Engineer: What surface does the binder cover on our target, Immunity protein 8 of a polymorphic toxin system from Deinococcus?

The target sequence is MIAELKLISLADHSSFESFVPEYPLDFGVDLRLYIGEVGGDASDSFSLTVCSPDWLRRECASQGFVWRWDLLIVEEFNRVEIVQVLQRMVSRCVGETWDIVVAQLARRMQWEFDTYA

The starting antibody Fv is VH: EVQLVESGGGLVQPGGSLRLSCAASGFTFGKFEMNWVRQAPGKGLEWVGEIETKSFDYTTHYAESVKGRFTISRDDSKNSLYLQMNSLKTEDTAVYYCARYHPLSSEKLTPEEYEMPWGQGTTVTVSS VL: DIVMTQTPLSLSVTPGQPASISCKSSQSLVFESIDNNLNWVLQKPGQSPQRLIYEVSKRESGVPDRFSGSGSGTDFTLKISRVEAEDVGVYYCMQTLYFFTFGQGTKLEIK

Predicted complex (target, then binder):
């Protein structure tokens, strides 16, 4: 099976399509990605933060460090570029089972059913 | 200035193996996804597969017709793309092209970097 | 598994007359309101393929403005406003939403 990015929204479930940051060179945005099998109707929810280097600098200054795996860092906000990167990343995730596909996705984003057993 | 030159084509028997190369020059090779496309005699274009950049872990994808038999690799330090073809069949007879592709719409690309150059092709003939 | 279907598969045109080639995808090429995954490729006789149109309607460098692309979703069109002798060859639509898929090709000939 191959992963397919079905939909992108903001963390509050509002549209990413209409999102515009106040400062395109200095932003951080939490996205929710709905990902399922190509040809299927079902999807799981995944999340990550897309941000600029300036946003990271402020986060580091505020908290002393940033230690995350779920970041996509871009120089400037460009919705088309961000969507294309995310779609390309998701489409590379393939496997015999959904669990194998999820294991690949979870290296770069947070799965909604992620549990610390 | 931008050049892609395929090589390594030839005559091979069914079940044989062949390795194609694509030598790139005139651009930053590691910035681009690379693709193999083939054309059987008198037929249309058929996508063979791709290899992605380092940022996408050099992942590869293949058309179903070649999956498990063909392997795409690249060496960014040598500006080279490769296609290893194993278990060749007569239906693999074609001219093989390499093509450069940038998957992102980015304003940081030069006009030349938006272009999709193709090589001149190398001929593979699989026949008894 | 995106299938691209071109019509017509062959086209014979008098020089100076317009030509139109249709391309239909088996599924929408629009994702998140981004509709830039359709390209047109020309292969002239004895030559390597060359891309003419990218992002549905944008001309590659050096492509004359008599070539125009249009469409969205599943239905796309390449138009040549005035066909010239140098336009002979095989025209392919190519989707780039999921890998590459080519149409069957449309052979353009001069009458």
């Amino acid at each position: 099976m191959i992963a397919e990015l079905k939909l992108i929204s903001l963390a509050d479930h509002s549209s990413f399509e209409s999102f515009v940051p106040e400062y395109p060179l200095d932003f951080g945005v939490d996205l929710r990605l709905y990902i399922g099998e190509v040809g299927g109707d079902a999807s799981d929810s995944f999340s990550l933060t897309v941000c600029s280097p300036d946003w990271l600098r402020r986060e580091c200054a505020s908290q002393g460090f940033v230690w995350r795996w779920d970041l996509l860092i871009v120089e400037e906000f460009n919705r088309v570029e961000i969507v294309q990167v995310l779609q390309r990343m998701v489409s590379r995730c393939v496997g015999e089972t959904w669990d194998i596909v999820v294991a690949q996705l979870a290296r770069r984003m947070q799965w909604e059913f992620d549990t610390y057993a | 200035e931008v050049q892609l030159v395929e090589s390594g084509g030839g005559l091979v028997q069914p079940g044989g193996s062949l390795r194609l190369s694509c030598a790139a020059s005139g651009f930053t090779f590691g910035k681009f996804e690379m693709n193999w496309v083939r054309q059987a005699p008198g037929k249309g274009l058929e996508w063979v597969g791709e290899i992605e950049t380092k940022s996408f872990d050099y992942t590869t994808h293949y058309a179903e017709s070649v999956k498990g038999r063909f392997t795409i690799s690249r060496d960014d330090s040598k500006n080279s793309l490769y296609l290893q073809m194993n278990s060749l069949k007569t239906e693999d007879t074609a001219v093989y092209y390499c093509a450069r592709y940038h998957p992102l719409s980015s304003e940081k690309l030069t006009p030349e970097e938006y272009e999709m150059p193709w090589g001149q092709g190398t001929t593979v003939t699989v026949s008894s | 598994d995106i299938v691209m279907t071109q019509t017509p598969l062959s086209l014979s045109v008098t020089p100076g007359q317009p030509a139109s080639i249709s391309c239909k995808s088996s599924q929408s090429l629009v994702f998140e309101s981004i509709d830039n995954n359709l390209n047109w490729v020309l292969q002239k006789p004895g030559q390597s393929p060359q891309r003419l149109i990218y992002e549905v309607s944008k001309r590659e460098s050096g492509v004359p403005d008599r070539f125009s692309g249009s469409g969205s979703g599943t239905d796309f069109t390449l138009k040549i406003s005035r066909v010239e002798a140098e336009d002979v060859g095989v025209y392919y639509c190519m989707q780039t939403l999921y890998f590459f898929t080519f149409g069957q090709g449309t052979k353009l000939e001069i009458k």

Analyst: It covers mainly a helix mixing hydrophobic, polar and charged side chains, plus a neighboring strand. All structures and outcomes here are computed, not measured. Numbering runs sequentially along each chain.

Heavy Glu33, Glu50 and Glu52 form salt bridges with target Arg88, while the light chain's first loop lies over target Val80, Val83 and the strand. Binder residues are labelled heavy or light, and the partners they touch belong to the target.

Engineer: How does a mutant with heavy Ser106 to Tyr and light Phe31 to Tyr fare?

Analyst: The serine grazes target Glu81, and the phenylalanine rests against Leu5, Lys6, Val83 and Gln87. The mutant ranks about level, so the start remains the running best. Heavy Tyr106 meets Glu81 and light Tyr31 hydrogen-bonds to Leu5's backbone, but light Glu32 loses its bond to Ile8, perhaps cancelling the gains.

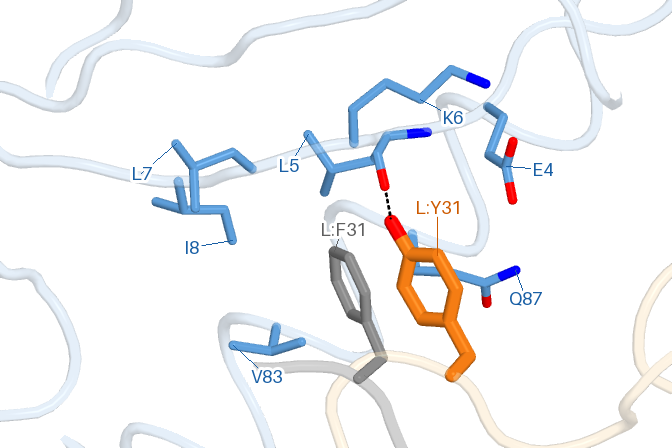
Light Phe31 (gray) to Tyr (orange), with target residues including Leu5, Val83 and Gln87 in blue. In every panel, a dashed line is a polar contact in that particular model; a bond that most other predictions lack is treated as absent in the text.

Engineer: And heavy Ser55 to Asp with heavy Lys108 to Asn?

Analyst: The serine brushes target Arg108, and the lysine brushes Glu75 and Glu76. Predicted binding hardly changes, and neither is kept. The aspartate's backbone bonds to Arg108 while the asparagine makes no lasting contact, possibly an even trade.

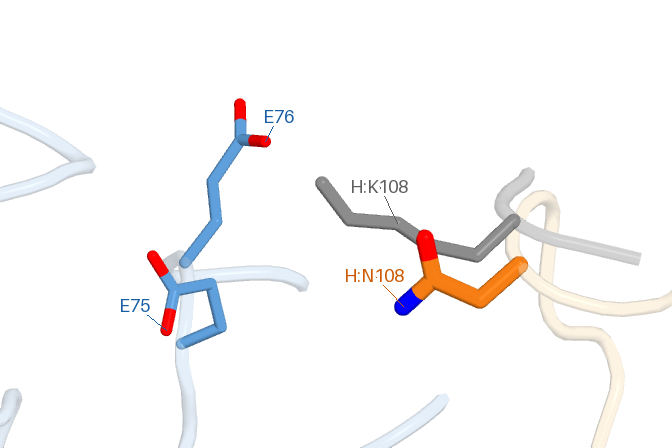
Heavy Lys108 to Asn, with target Glu75 and Glu76.

Engineer: What about heavy Phe56 to Met with heavy Tyr114 to Lys?

Analyst: The phenylalanine lies against target Val85, Arg88 and Met89; the tyrosine has no stable partner. This mutant ranks higher and becomes the running best. The methionine retains Met89, and the lysine stays clear. Heavy His61 and Ser105 gain hydrogen bonds, while heavy Glu52 loses its salt bridge. These shifts don't reveal which substitution matters.

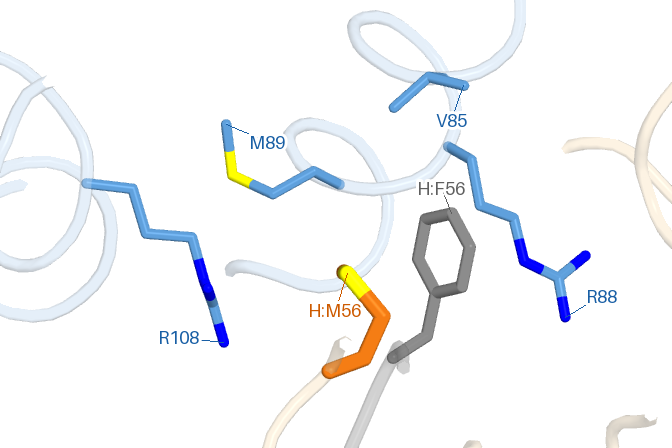
Heavy Phe56 to Met, with target Val85, Arg88 and Met89.

Engineer: Heavy Ser105 to Thr with light Phe31 to Met?

Analyst: The serine bonds to target Gln84 through backbone and side chain; the phenylalanine spans Leu5 through Ile8, Val83 and Gln87. The pair is expected to hurt and is dropped. Threonine only skims Gln84, and methionine keeps just Leu5 and Gln87. The lost hydrogen bonds may contribute, though neither substitution is isolated.

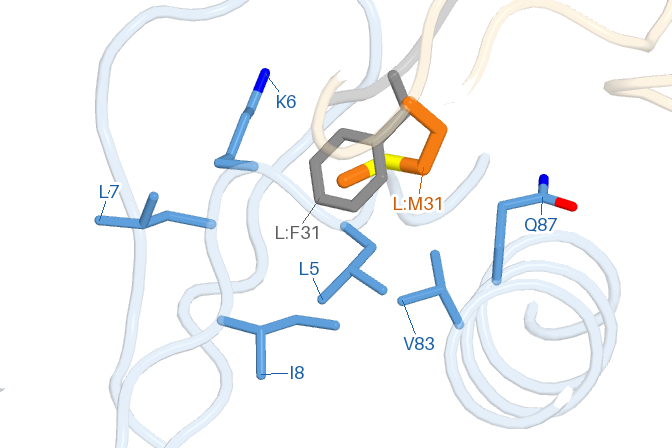
Light Phe31 to Met, with target Leu5, Val83 and Gln87.

Engineer: What happens with heavy Ser55 to Trp and light Asn36 to Gln?

Analyst: The originals make glancing contact with target Arg108 and Gln84, respectively. The mutant ranks lower and is set aside. Tryptophan reaches Arg88 and glutamine bonds to Gln84, but light Leu97 loses its backbone bond to Ser91. The added bulk may shift the fit.

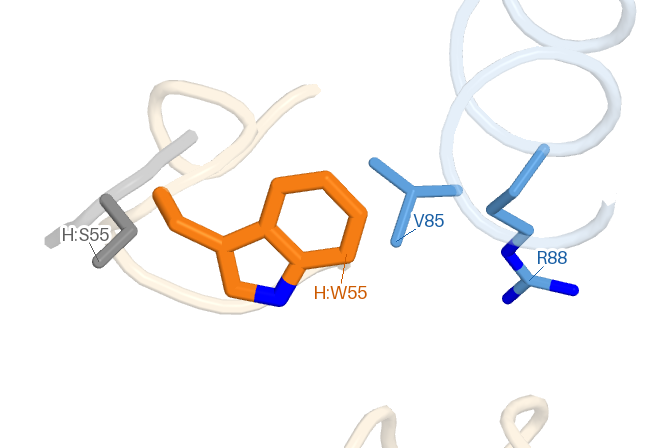
Heavy Ser55 to Trp, with target Val85 and Arg88.

Engineer: And heavy Pro103 to Phe alone?

Analyst: The proline, in the third heavy loop, rests on target Arg88. This substitution is predicted to boost binding and joins the running best. Phenylalanine covers Gln84, Val85 and Arg88, and heavy Glu52 regains its salt bridge. The broad ring probably suits the valine and the nonpolar stems of its neighbors.

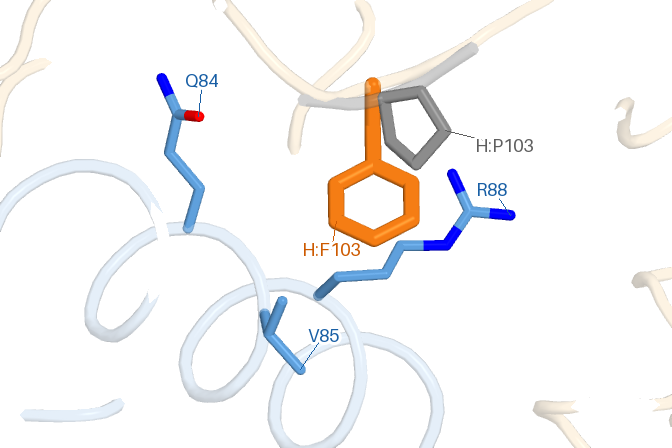
Heavy Pro103 to Phe, with target Gln84, Val85 and Arg88.

Engineer: How about heavy Asp57 to Leu with light Asn36 to Arg?

Analyst: The aspartate forms a salt bridge with target Arg108; the asparagine skims Gln84. The pair is predicted to diminish binding and is discarded. Leucine touches Arg108 without balancing its charge, and the new arginine merely grazes Val80 and Gln84. A more positive binder plausibly suits this arginine-rich surface less well.

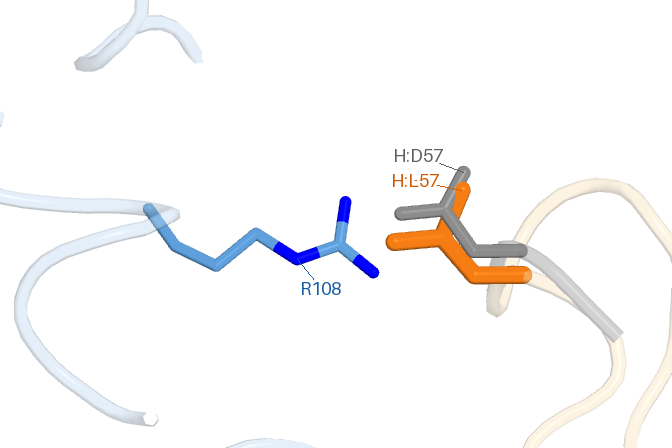
Heavy Asp57 to Leu, with target Arg108.

Engineer: What does light Leu97 to Tyr do?

Analyst: The leucine sits against target Gln87, its backbone bonding to Ser91 and Arg92. Tyrosine ranks lower, so leucine stays. The new side chain hydrogen-bonds to Gln87, but both backbone bonds disappear, suggesting that the ring displaces the loop.

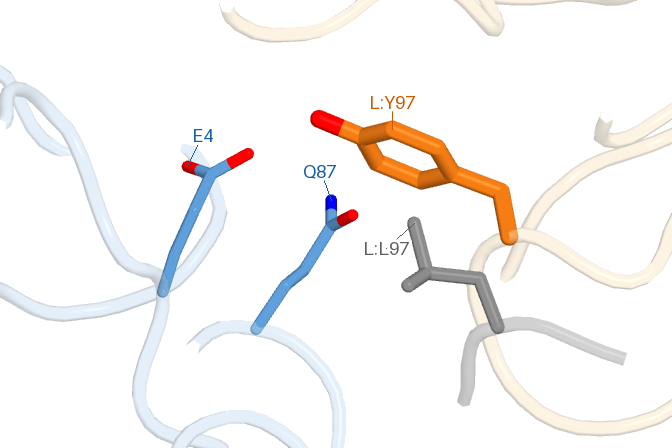
Light Leu97 to Tyr, with target Glu4 and Gln87.

Engineer: And heavy Met56 to Phe with light Phe31 to Val?

Analyst: The methionine now only brushes target Arg88, Met89 and Arg108, while light Phe31 covers the strand, Val83 and Gln87. Together the substitutions are expected to help, giving a new running best. The restored phenylalanine presses against Arg88 and Met89; valine keeps Val83 and Gln87. Heavy Asp57 adds a salt bridge to Arg107. A smaller light residue may let the heavy chain settle, but credit belongs to the pair.

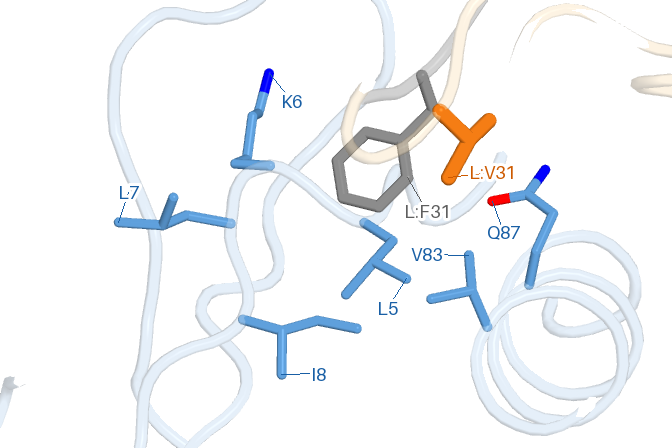
Light Phe31 to Val, with target Leu5, Val83 and Gln87.

Engineer: Heavy Lys108 to His with light Tyr98 to Pro?

Analyst: The lysine now touches target Glu75 and pairs with Glu76; the tyrosine covers Ile2, Val38 and Ser91. This mutant ranks lower and is dropped. Histidine keeps only Glu75, while proline keeps Ser91 and adds a backbone bond to Arg92. Losing the salt bridge, the hydrophobic cover or both could explain it.

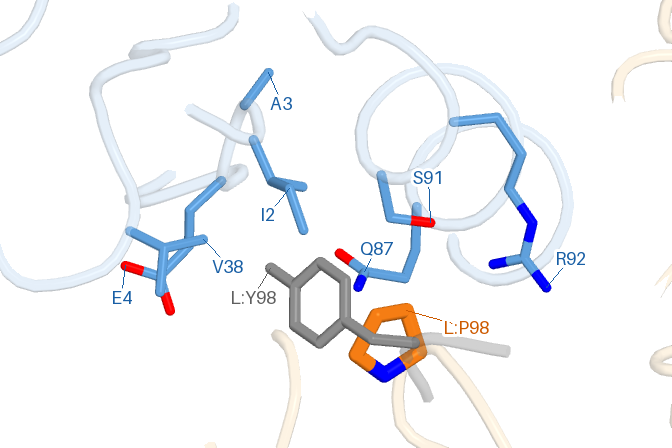
Light Tyr98 to Pro, with target Ile2, Val38, Ser91 and Arg92.

Engineer: What about light Ile34 to Val?

Analyst: The isoleucine lies against target Arg79, Val80 and Val83. The ranking is essentially unchanged, so isoleucine remains. The shorter side chain still reaches both target valines, which may be the contacts that count.

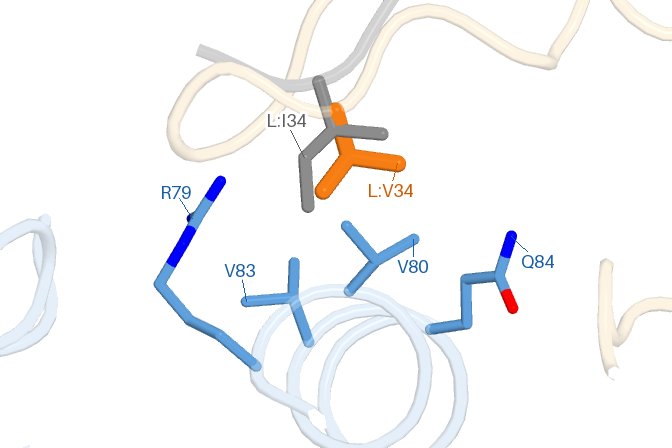
Light Ile34 to Val, with target Arg79, Val80 and Val83.

Engineer: And heavy Glu52 to Asn with heavy Asp57 to Glu?

Analyst: The glutamate now just skims target Arg88 and Arg92; the aspartate pairs with Arg107 and Arg108. Little change in binding is expected, and neither is adopted. Asparagine hydrogen-bonds to Arg88, and heavy Glu57 preserves both salt bridges, suggesting that charge matters more than length there.

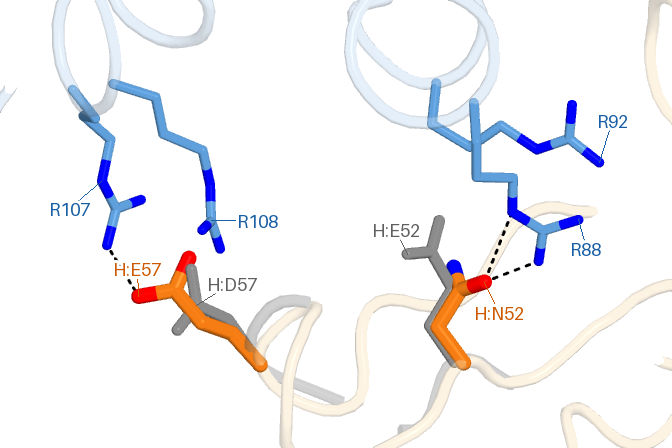
Heavy Glu52 to Asn and Asp57 to Glu, with target Arg88, Arg92, Arg107 and Arg108.

Engineer: How do heavy Phe103 to His and heavy Leu104 to Tyr fare?

Analyst: The phenylalanine covers target Gln84, Val85 and Arg88; the leucine meets Glu81 and Gln84. The mutant ranks far lower and is discarded. Histidine retains only Arg88, and although tyrosine adds Val85, heavy Ser105 loses a bond to Gln84. A more polar ring, crowding beside it or both may be responsible.

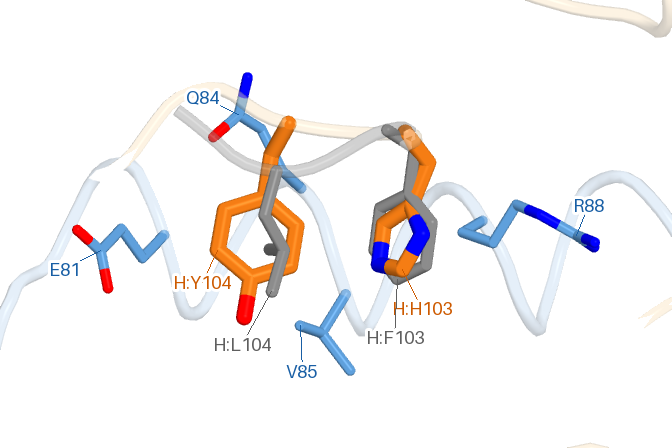
Heavy Phe103 to His and Leu104 to Tyr, with target Glu81, Gln84, Val85 and Arg88.

Engineer: Heavy Glu52 to Tyr by itself?

Analyst: The glutamate has only faint contact with target Arg88 and Arg92. Replacing it with tyrosine is expected to hurt, so it stays. Tyrosine hydrogen-bonds to both arginines, but heavy Glu50 loses its salt bridge to Arg88. The ring may disrupt a more valuable interaction than it supplies.

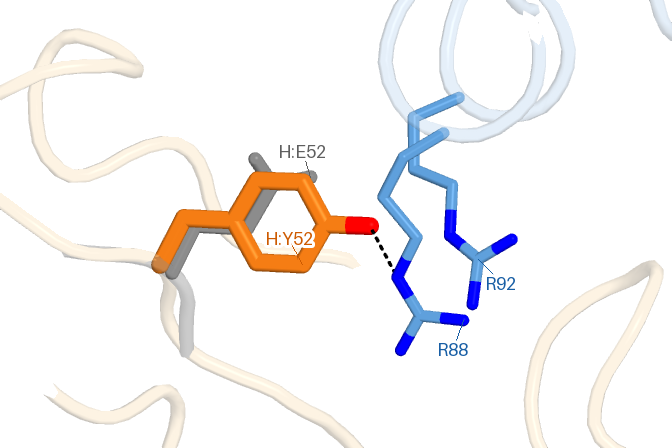
Heavy Glu52 to Tyr, with target Arg88 and Arg92.

Engineer: What about heavy Asp57 to Glu with heavy Phe103 to Ser?

Analyst: The aspartate pairs with target Arg107 and Arg108; the phenylalanine spans Gln84, Val85 and Arg88. This mutant is predicted to diminish binding sharply and is dropped. Glutamate keeps both bridges, but serine offers only a hydrogen bond to Arg88, which loses its bridge to heavy Glu50. Since heavy Glu57 is tolerated in another pairing, the missing ring is the likelier cause.

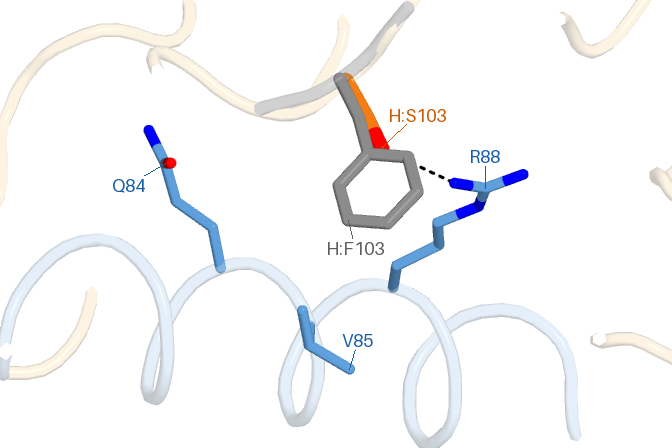
Heavy Phe103 to Ser, with target Gln84, Val85 and Arg88.

Engineer: And light Leu97 to Gln?

Analyst: The leucine touches target Gln87 and bonds through its backbone to Arg92. Glutamine ranks about equal and isn't carried forward. It gives up Gln87 but, unlike tyrosine, preserves the backbone bond, which may matter more.

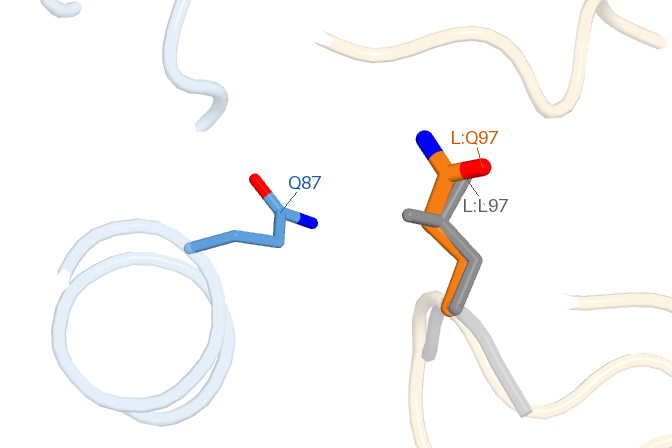
Light Leu97 to Gln, with target Gln87.

Engineer: What does heavy Ser55 to Asp do alone?

Analyst: The serine's backbone now bonds to target Arg108. Predicted binding holds steady, and serine remains. Aspartate makes the same bond, so its charge apparently adds little.

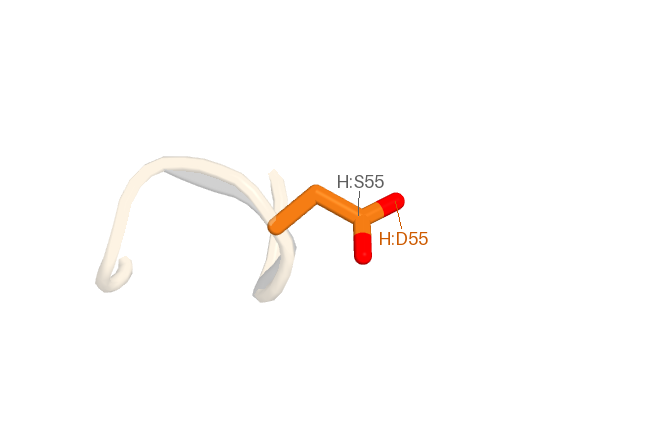
Heavy Ser55 to Asp, with no target residue near enough to draw.

Engineer: Which design is best overall?

Analyst: It carries heavy Pro103 to Phe, heavy Tyr114 to Lys and light Phe31 to Val. It ranks far higher than the start, and its interface is predicted with confidence.

Its sequence is VH: EVQLVESGGGLVQPGGSLRLSCAASGFTFGKFEMNWVRQAPGKGLEWVGEIETKSFDYTTHYAESVKGRFTISRDDSKNSLYLQMNSLKTEDTAVYYCARYHFLSSEKLTPEEKEMPWGQGTTVTVSS VL: DIVMTQTPLSLSVTPGQPASISCKSSQSLVVESIDNNLNWVLQKPGQSPQRLIYEVSKRESGVPDRFSGSGSGTDFTLKISRVEAEDVGVYYCMQTLYFFTFGQGTKLEIK

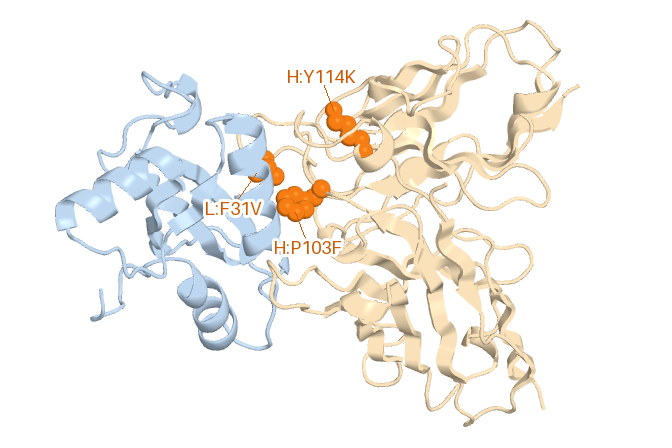
The final complex, with the target pale blue, the binder pale orange and the substituted side chains as orange spheres.

Engineer: What does this target want from a binder?

Analyst: The predictions favor a hydrophobic ring at heavy 103, covering target Gln84, Val85 and Arg88. They also favor acids at heavy 33, 50 and 57 facing the target's arginines. The best design has heavy Phe56 against Met89, heavy Ser105 bonding to Gln84 and heavy Lys108 pairing with Glu76, though those positions change only in pairs.

On the light chain, modest hydrophobic side chains at 31 and 34 appear to suit target Val83, with light Tyr98 covering Ile2 and Val38, and the backbone of light 97 bonding to Arg92.

The predictions argue against small or polar residues at heavy 103, removing the charge at heavy 57, and tyrosine at heavy 52 or light 97, where new contacts come at the expense of existing bonds.